Designing a nanobody against a Streptomyces phosphopantetheine-binding protein

The target, a phosphopantetheine-binding protein from an unclassified Streptomyces, or possibly one domain of it: MSETLSRGPKAGSTEEVQQLTLEWVAELLEDPQAGPDDNFLDLGGHSMLALQLSQRAKDRFGAEYDIKVLFEGSIAEAGADLAARTTIS

The starting nanobody, numbered sequentially along its chain rather than by an antibody scheme: QVQLQESGGGLVQAGGSLRLSCAASGNLSGLIESGWYRQAPGKEREFVASISRSGRTNYADSVKGRFTISRDNAKNTVYLQMNSLKPEDTAVYYCAVFALDPEDPSKLLPYWGQGTQVTVSS

Modelled complex:
Amino acid sequence: MSETLSRGPKAGSTEEVQQLTLEWVAELLEDPQAGPDDNFLDLGGHSMLALQLSQRAKDRFGAEYDIKVLFEGSIAEAGADLAARTTIS
Amino acid sequence: QVQLQESGGGLVQAGGSLRLSCAASGNLSGLIESGWYRQAPGKEREFVASISRSGRTNYADSVKGRFTISRDNAKNTVYLQMNSLKPEDTAVYYCAVFALDPEDPSKLLPYWGQGTQVTVSS
């Protein structure tokens, strides 16, 4: 009797979070070839786009990306890290 | 906290050049990216150029080949060299720094300067 899905974000499975992360990166960078092993900055990302990406994640999952992981790792790693933070409950 | 001060704006004829500077002070230990944005009257602020901590640069398509972002780490200063200026480059130019939040290093915080006017006359 606790959560109001109409007002809050939803937890997602690791696969769902990783897939949505990849889709959002591809959309924001206008790069449909973006893949899970690519790095956000290498694809042409920058900090304002990272903030937009995190806002999407906050709206959908209730958590934001760890920016160090997003900038230093792969898109798949960023998604997996976000998923771990949304499934701690 | 990070404080930013832009300088170098002014009035220039089309085809001319200007160099903008952005001096940063305060706690810069979490700095991960610096950049330049601009806002023309009646328009939203738009991306111009960025430089990451590792030195990777990115540019808006409208300025590629004409503008160069660079950094002097000893002075904590970021520059925007603007060549071949056009009237459509007229805007207030804002320096931005993006730094990790010291209370939550997973989060990115934006800091903005006050802006410097660039006016390009035809």

The site centers on the target's Gly44, Gly45 and His46 loop and the helical residues Ser47, Met48 and Leu51. On one side lie Leu41 and Asp42, met by the binder's CDR2; on the other lie Asp66, Ile67 and Lys68, met by CDR3. CDR1 reaches the target's His46, Ser47 and Phe71, and the framework touches His46 and Met48.

All structures and binding effects here are predicted by computation, not measured. Each mutant is built from, and compared with, the best design so far, called the template.

1. What happens when S50W in CDR2 is combined with F98L in CDR3? The calculation strongly disfavors this mutant. In the template, the binder's Ser50 only grazes the target's His46, while Phe98 lies against the target's Ser47, Met48 and Leu51. The mutant cannot be placed reliably, so its contacts are unknown. Tryptophan may crowd His46, or leucine may fill less space than the ring it replaces; the pair cannot tell us which.

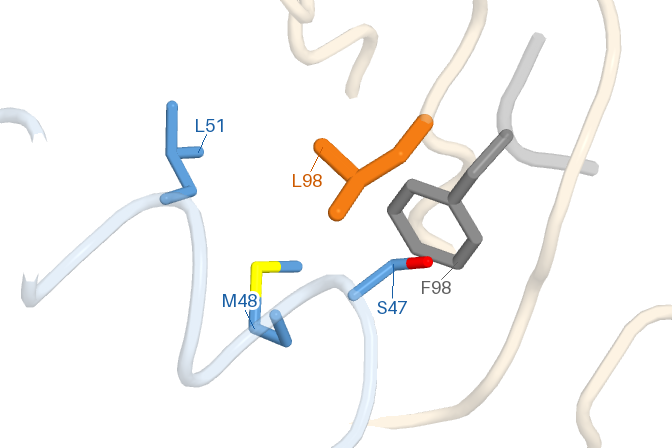
The F98L swap beside target Ser47, Met48 and Leu51, with the old side chain gray, the new one orange and the target's residues blue. The close-ups each come from a single predicted structure, whose polar contacts are dashed; the text counts only contacts that most of the models share.

2. How does L108E, in CDR3, fare? It is strongly disfavored. The binder's Leu108 nestles against the target's Ser47, Leu51 and Ile67, and with glutamate there no dependable binding arrangement emerges. The likely reason is that a carboxylate must shed water to enter this largely hydrophobic patch and finds no positive charge in return.

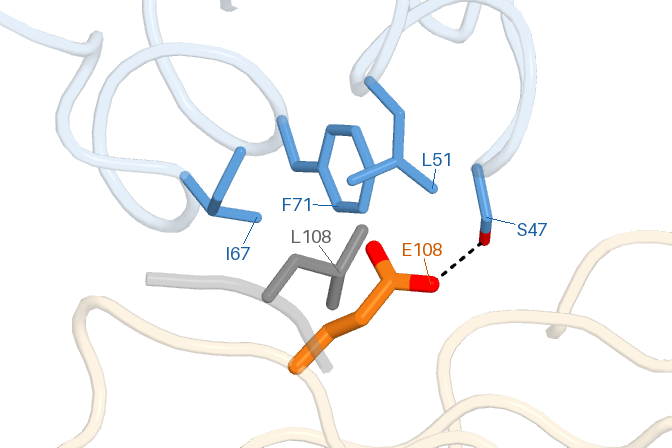
The L108E swap with target Ser47, Leu51, Ile67 and Phe71.

3. What does the added methyl group of S52T do in CDR2? The calculation favors it, and this mutant becomes the template. The binder's Ser52 has no consistent partner, whereas Thr52 brushes the target's Leu41. Meanwhile, the binder's Leu100 lets go of the target's Ile67, and Ser106 loses both its contact with Asp66 and its backbone hydrogen bond to Ile67. Threonine may fill a small gap or steady the loop, though so light a touch hardly explains the result.

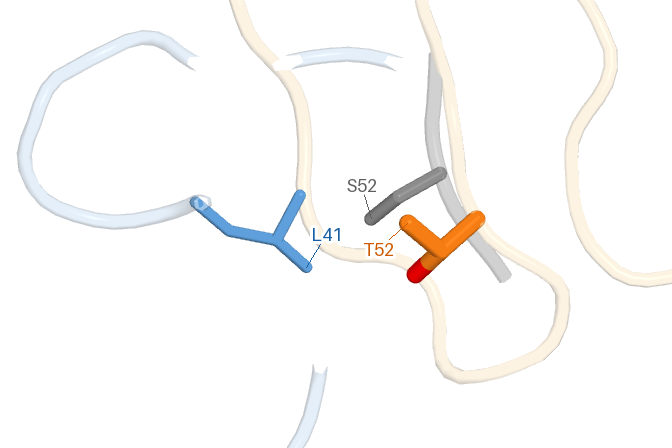
The S52T swap next to target Leu41.

4. Suppose T52Y is paired with F98I: what then? The pair is heavily disfavored by the calculation. The binder's Tyr52 rests on the target's Leu41 and hydrogen-bonds to the backbone of Gly45, but Ile98 keeps only Ser47, giving up Met48 and Leu51. The binder's Glu33 also slips off the target's His46, and Asn58 loses its bond to the Leu41 backbone. New contacts evidently need not repay lost ones, although neither swap is isolated here.

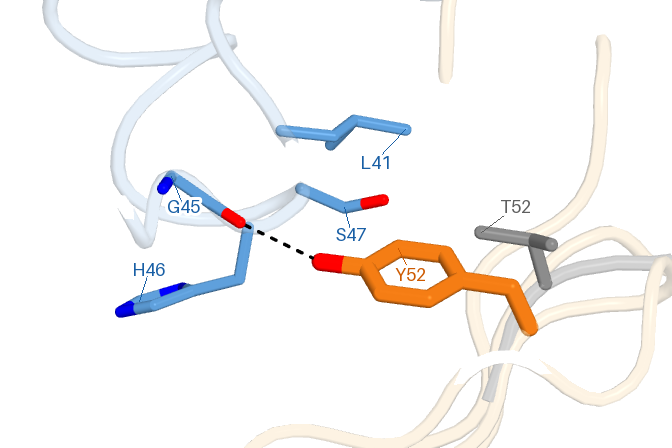
The T52Y swap among target Leu41, Gly45, His46 and Ser47.

5. What if CDR2 turns more hydrophobic, through R56I and N58L? The calculation disfavors the change. The binder's Arg56 forms a salt bridge with the target's Asp42, hydrogen-bonds to Asn39 and leans on Leu41; Ile56 holds none of these. The binder's Asn58 bonds to the backbones of target Leu41 and Gly45, whereas Leu58 merely sits against Gly44 and His46. Ser106 recovers its hold on the target's Asp66 and Ile67, yet this edge of the site seems to need polar partners, at one position or both.

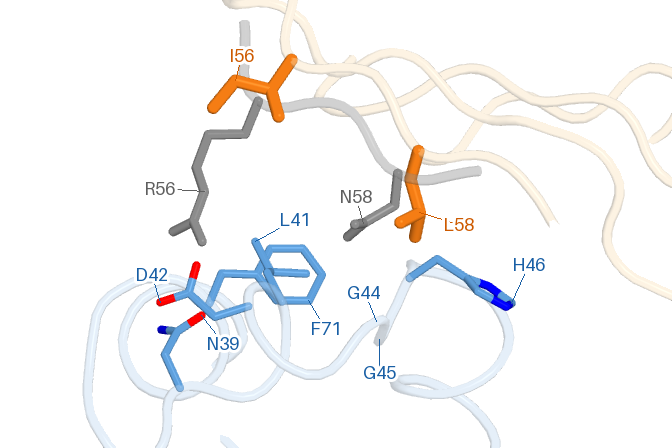
The R56I and N58L swaps with target Asn39, Leu41, Asp42, Gly44, Gly45 and His46.

6. How do valines in CDR3, K107V and P110V, compare with the template? They are disfavored. The binder's residue 107 trades a faint touch on the target's Glu64 for one on Ile67, and Val110 reaches Leu51, which proline does not. Leu100 and Ser106 also regain their earlier contacts. But in CDR2, Arg56 loses its hydrogen bond to the target's Asn39, and Asn58 its bonds to Leu41 and Gly45. Perhaps a closer fit on one side tilts the binder away from the other.

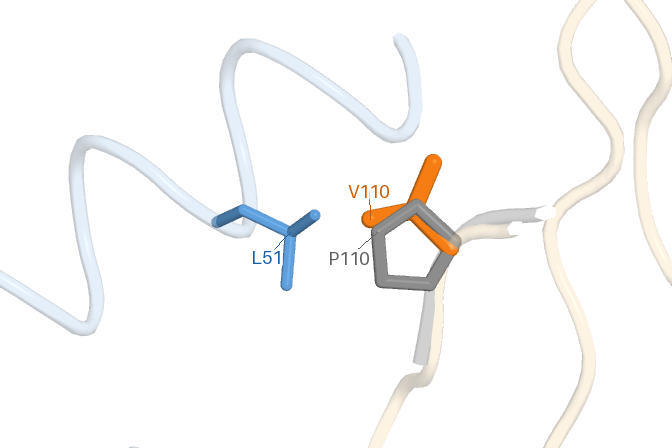
The P110V swap beside target Leu51.

7. What comes of reversing a charge in CDR1 with E33R? The calculation comes down strongly against it. The binder's Glu33 lies against the target's His46 and Ser47, hydrogen-bonding to both the backbone and the side chain of Ser47. The arginine mutant has no trustworthy placement. A carboxylate is well suited to accept bonds from a backbone amide and a hydroxyl, and arginine, a longer side chain that donates bonds, probably cannot stand in.

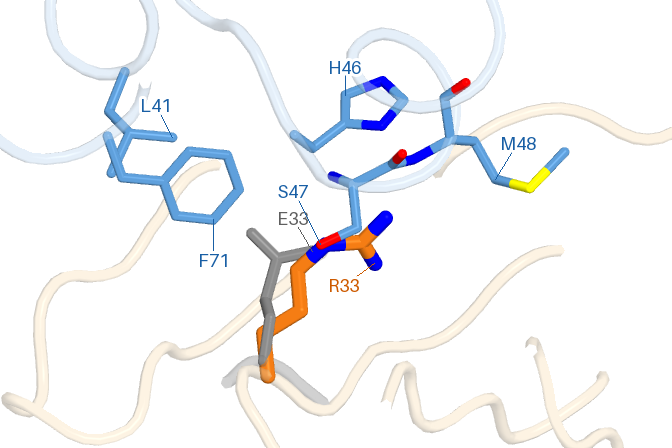
The E33R swap, laid onto the template's pose, with target Leu41, His46, Ser47, Met48 and Phe71.

8. And if the swaps are E33G and L108N? This mutant is strongly disfavored, and its position on the target is uncertain. Glycine removes the binder side chain that bonds to the target's Ser47, while asparagine offers a polar amide where leucine meets Leu51 and Ile67. Either loss could plausibly be enough.

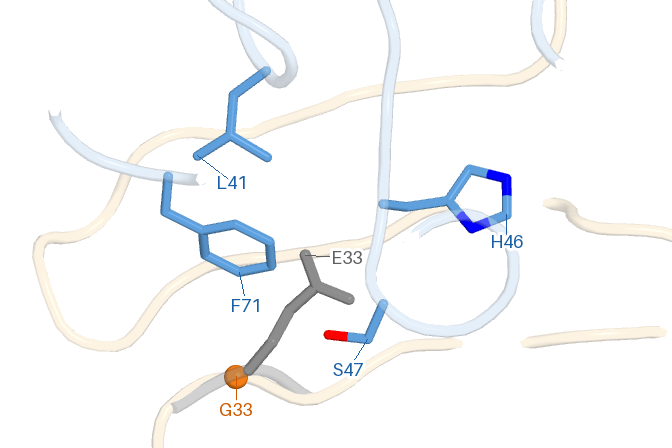
The E33G swap, laid onto the template's pose, with target Leu41, His46, Ser47 and Phe71.

9. Does E33R behave differently alongside L100W in CDR3? The outcome is again strongly unfavorable, but this time the binder settles in a different pose. Its Arg33 abandons the target's Ser47 for a salt bridge with Asp31 and hydrogen bonds to the backbones of Leu29 and Glu30. Where Leu100 touches the target's Lys68, Trp100 meets Leu29, His46 and Leu49 and bonds to the Gly44 backbone. Attractive individual contacts do not guarantee a better predicted complex.

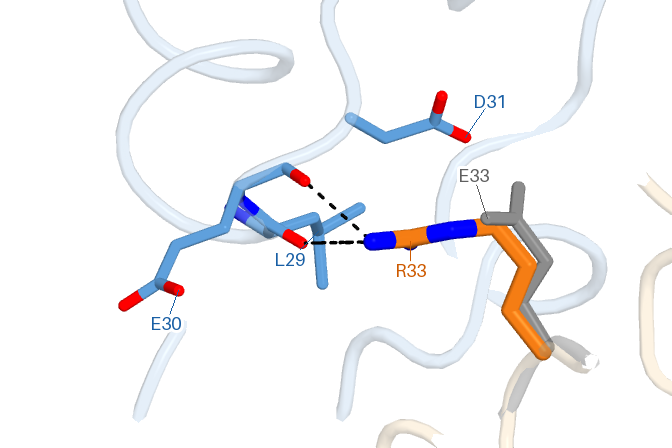
The E33R swap near target Leu29, Glu30 and Asp31, with the old binder laid onto the new pose.

10. What about F98V with L108M, both of which stay hydrophobic? The calculation disfavors them by a wide margin. The binder's Val98 reaches only the target's Ser47, losing Met48 and Leu51. Met108 keeps Leu51 and Ile67 but exchanges Ser47 for Ala50. Elsewhere, the binder's Ile32, Tyr37 and Pro110 pick up the target's Ile67, His46 and Met48, respectively. Shape appears to matter as well as hydrophobicity, though the blame cannot be divided.

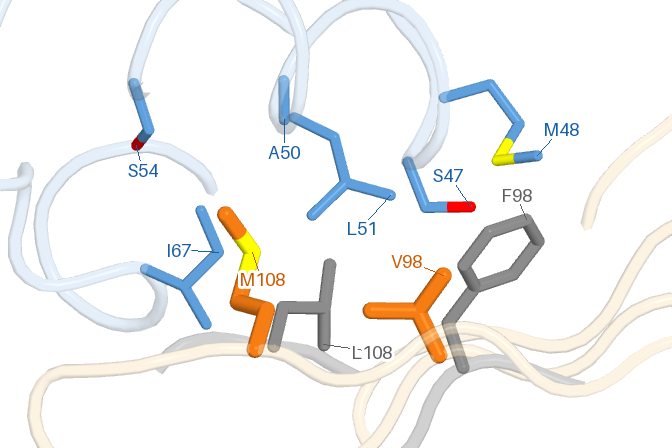
The F98V and L108M swaps with target Ser47, Met48, Ala50, Leu51 and Ile67.

11. What does F98I do by itself? It is strongly disfavored. Isoleucine again retains the target's Ser47 while missing Met48 and Leu51. The binder's Ser106 regains the target's Asp66 and Ile67, but Arg56 and Asn58 lose their hydrogen bonds to Asn39, Leu41 and Gly45. This swap alone could therefore account for mutant 4. Every smaller aliphatic replacement at 98 has appeared in a strongly disfavored mutant, suggesting that the ring's reach and flat face matter.

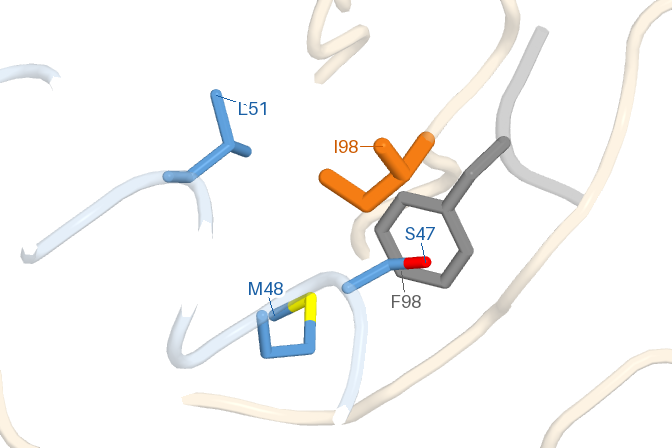
The F98I swap with target Ser47, Met48 and Leu51.

12. Where does P110S leave the design? The calculation is essentially indifferent, and the template stays. The binder's Pro110 has no regular partner; Ser110 skims the target's Leu51, while Leu108 loses touch with Ser47. Proline itself seems dispensable at this peripheral position.

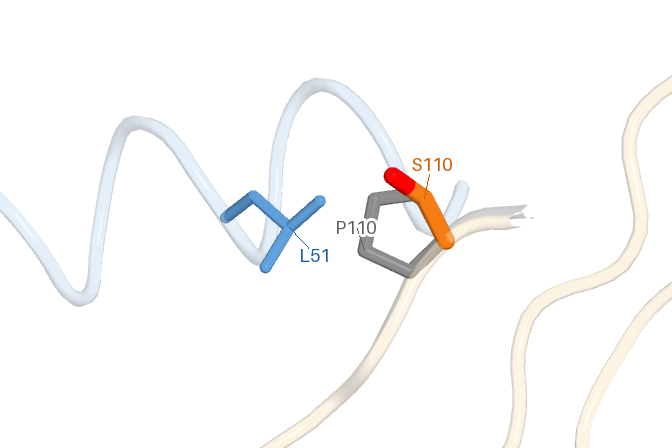
The P110S swap near target Leu51.

13. How is S50Y received in CDR2? The calculation disfavors it. The binder's Tyr50 presses on the target's His46, which serine only grazes, and Ser106 regains Asp66 and Ile67. However, the binder's Arg56 loses its bond to the target's Asn39, and Asn58 parts from Gly44 and the Leu41 backbone. A large ring here may wedge CDR2 away from the target, which would also fit the tryptophan of mutant 1.

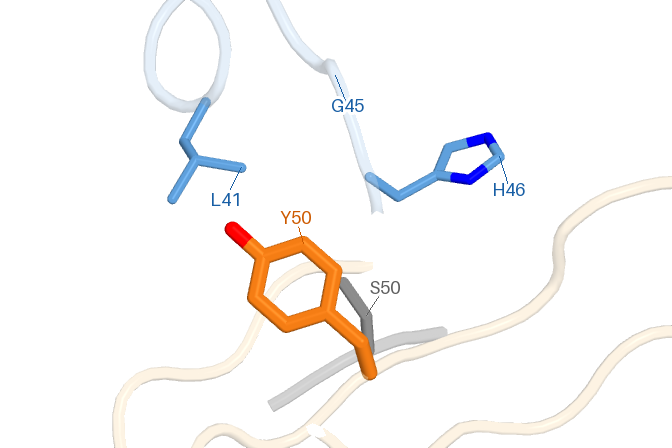
The S50Y swap with target Leu41, Gly45 and His46.

14. What follows from A99R in CDR3? This swap is favored and gives the new template. Neither alanine nor arginine makes lasting contact with the target. Around them, the binder's Leu100 regains the target's Ile67, Pro105 meets Asp66 and forms a backbone hydrogen bond with Ile67, and Phe98 lets go of Leu51. The benefit is presumably indirect, perhaps through the shape of CDR3.

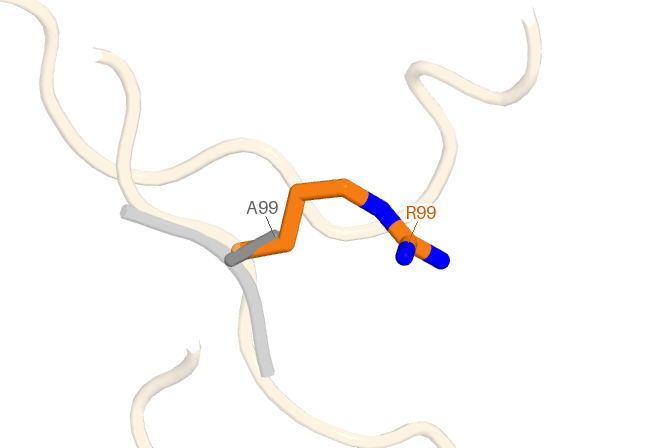
The A99R swap, with no target residue close enough to be drawn.

15. What is the effect of S106E, further along CDR3? It is neither favored nor disfavored, so it is not kept. In this template, the binder's Ser106 touches the target's Glu64 and hydrogen-bonds to Arg85. Glu106 instead lies against Tyr65, Asp66 and Arg85, forming a salt bridge with the arginine. The binder's Pro105, though, loses Asp66 and its backbone bond to Ile67, so gain and loss may simply cancel.

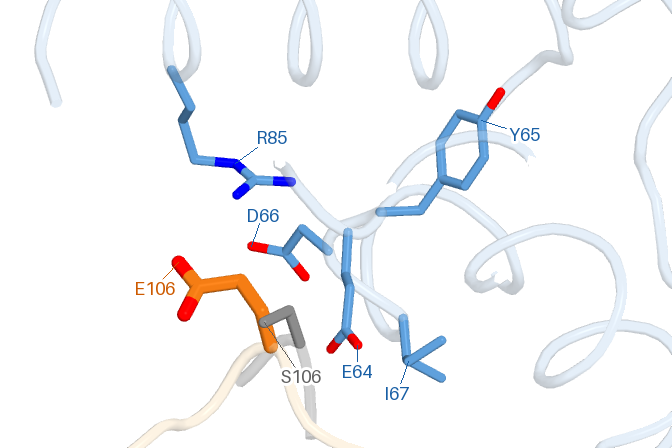
The S106E swap with target Glu64, Tyr65, Asp66, Ile67 and Arg85.

16. How do R53S in CDR2 and K107G in CDR3 fare together? The calculation favors the pair, and both swaps are carried forward. Neither binder position engages the target consistently, before or after, and the only contact change is that Pro105 leaves the target's Asp66. Contacts do not explain this result. Less positive charge or a freer CDR3 backbone might contribute, but neither swap can be credited alone.

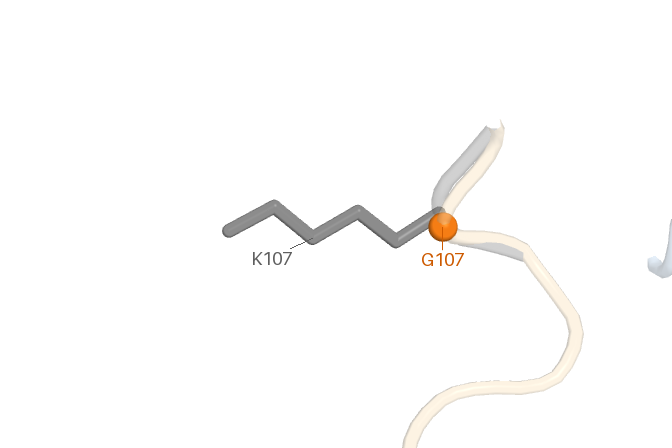
The K107G swap, with no target residue near enough to be drawn.

The best design overall carries S52T, R53S, A99R and K107G. It is strongly favored over the start, and its interface is predicted with confidence.

Its sequence: QVQLQESGGGLVQAGGSLRLSCAASGNLSGLIESGWYRQAPGKEREFVASITSSGRTNYADSVKGRFTISRDNAKNTVYLQMNSLKPEDTAVYYCAVFRLDPEDPSGLLPYWGQGTQVTVSS

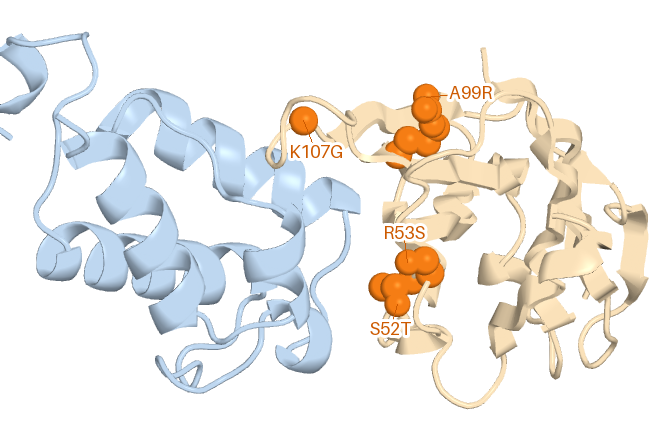
The final complex, with the target pale blue, the binder pale orange and the side chains that differ from the start as orange spheres.

What, then, does this target want from a binder? At the center, the predictions favor a hydrogen-bond acceptor, Glu33, facing the target's Ser47; an aromatic ring, Phe98, over Ser47 and Met48; and a hydrophobic Leu108 against Leu51 and Ile67. Beside these, they favor the polar pair Arg56 and Asn58, which engages the target's Asn39, Asp42 and the backbones of Leu41 and Gly45, with a small residue at 50 and threonine at 52. The modelled interface is rounded out by the binder's Ile32 on Phe71, Phe47 on His46, Tyr37 and Trp112 on Met48, and Leu100 on Ile67 and Lys68, though none of these is tested alone.

The predictions argue against arginine at 33, a smaller aliphatic residue at 98, negative charge at 108, a bulky ring at 50, and making both 56 and 58 hydrophobic. Positions 106 and 110 allow some latitude. The favored swaps all lie at positions that touch the target lightly or not at all, so the predictions favor preserving the central contacts and adjusting the loops around them.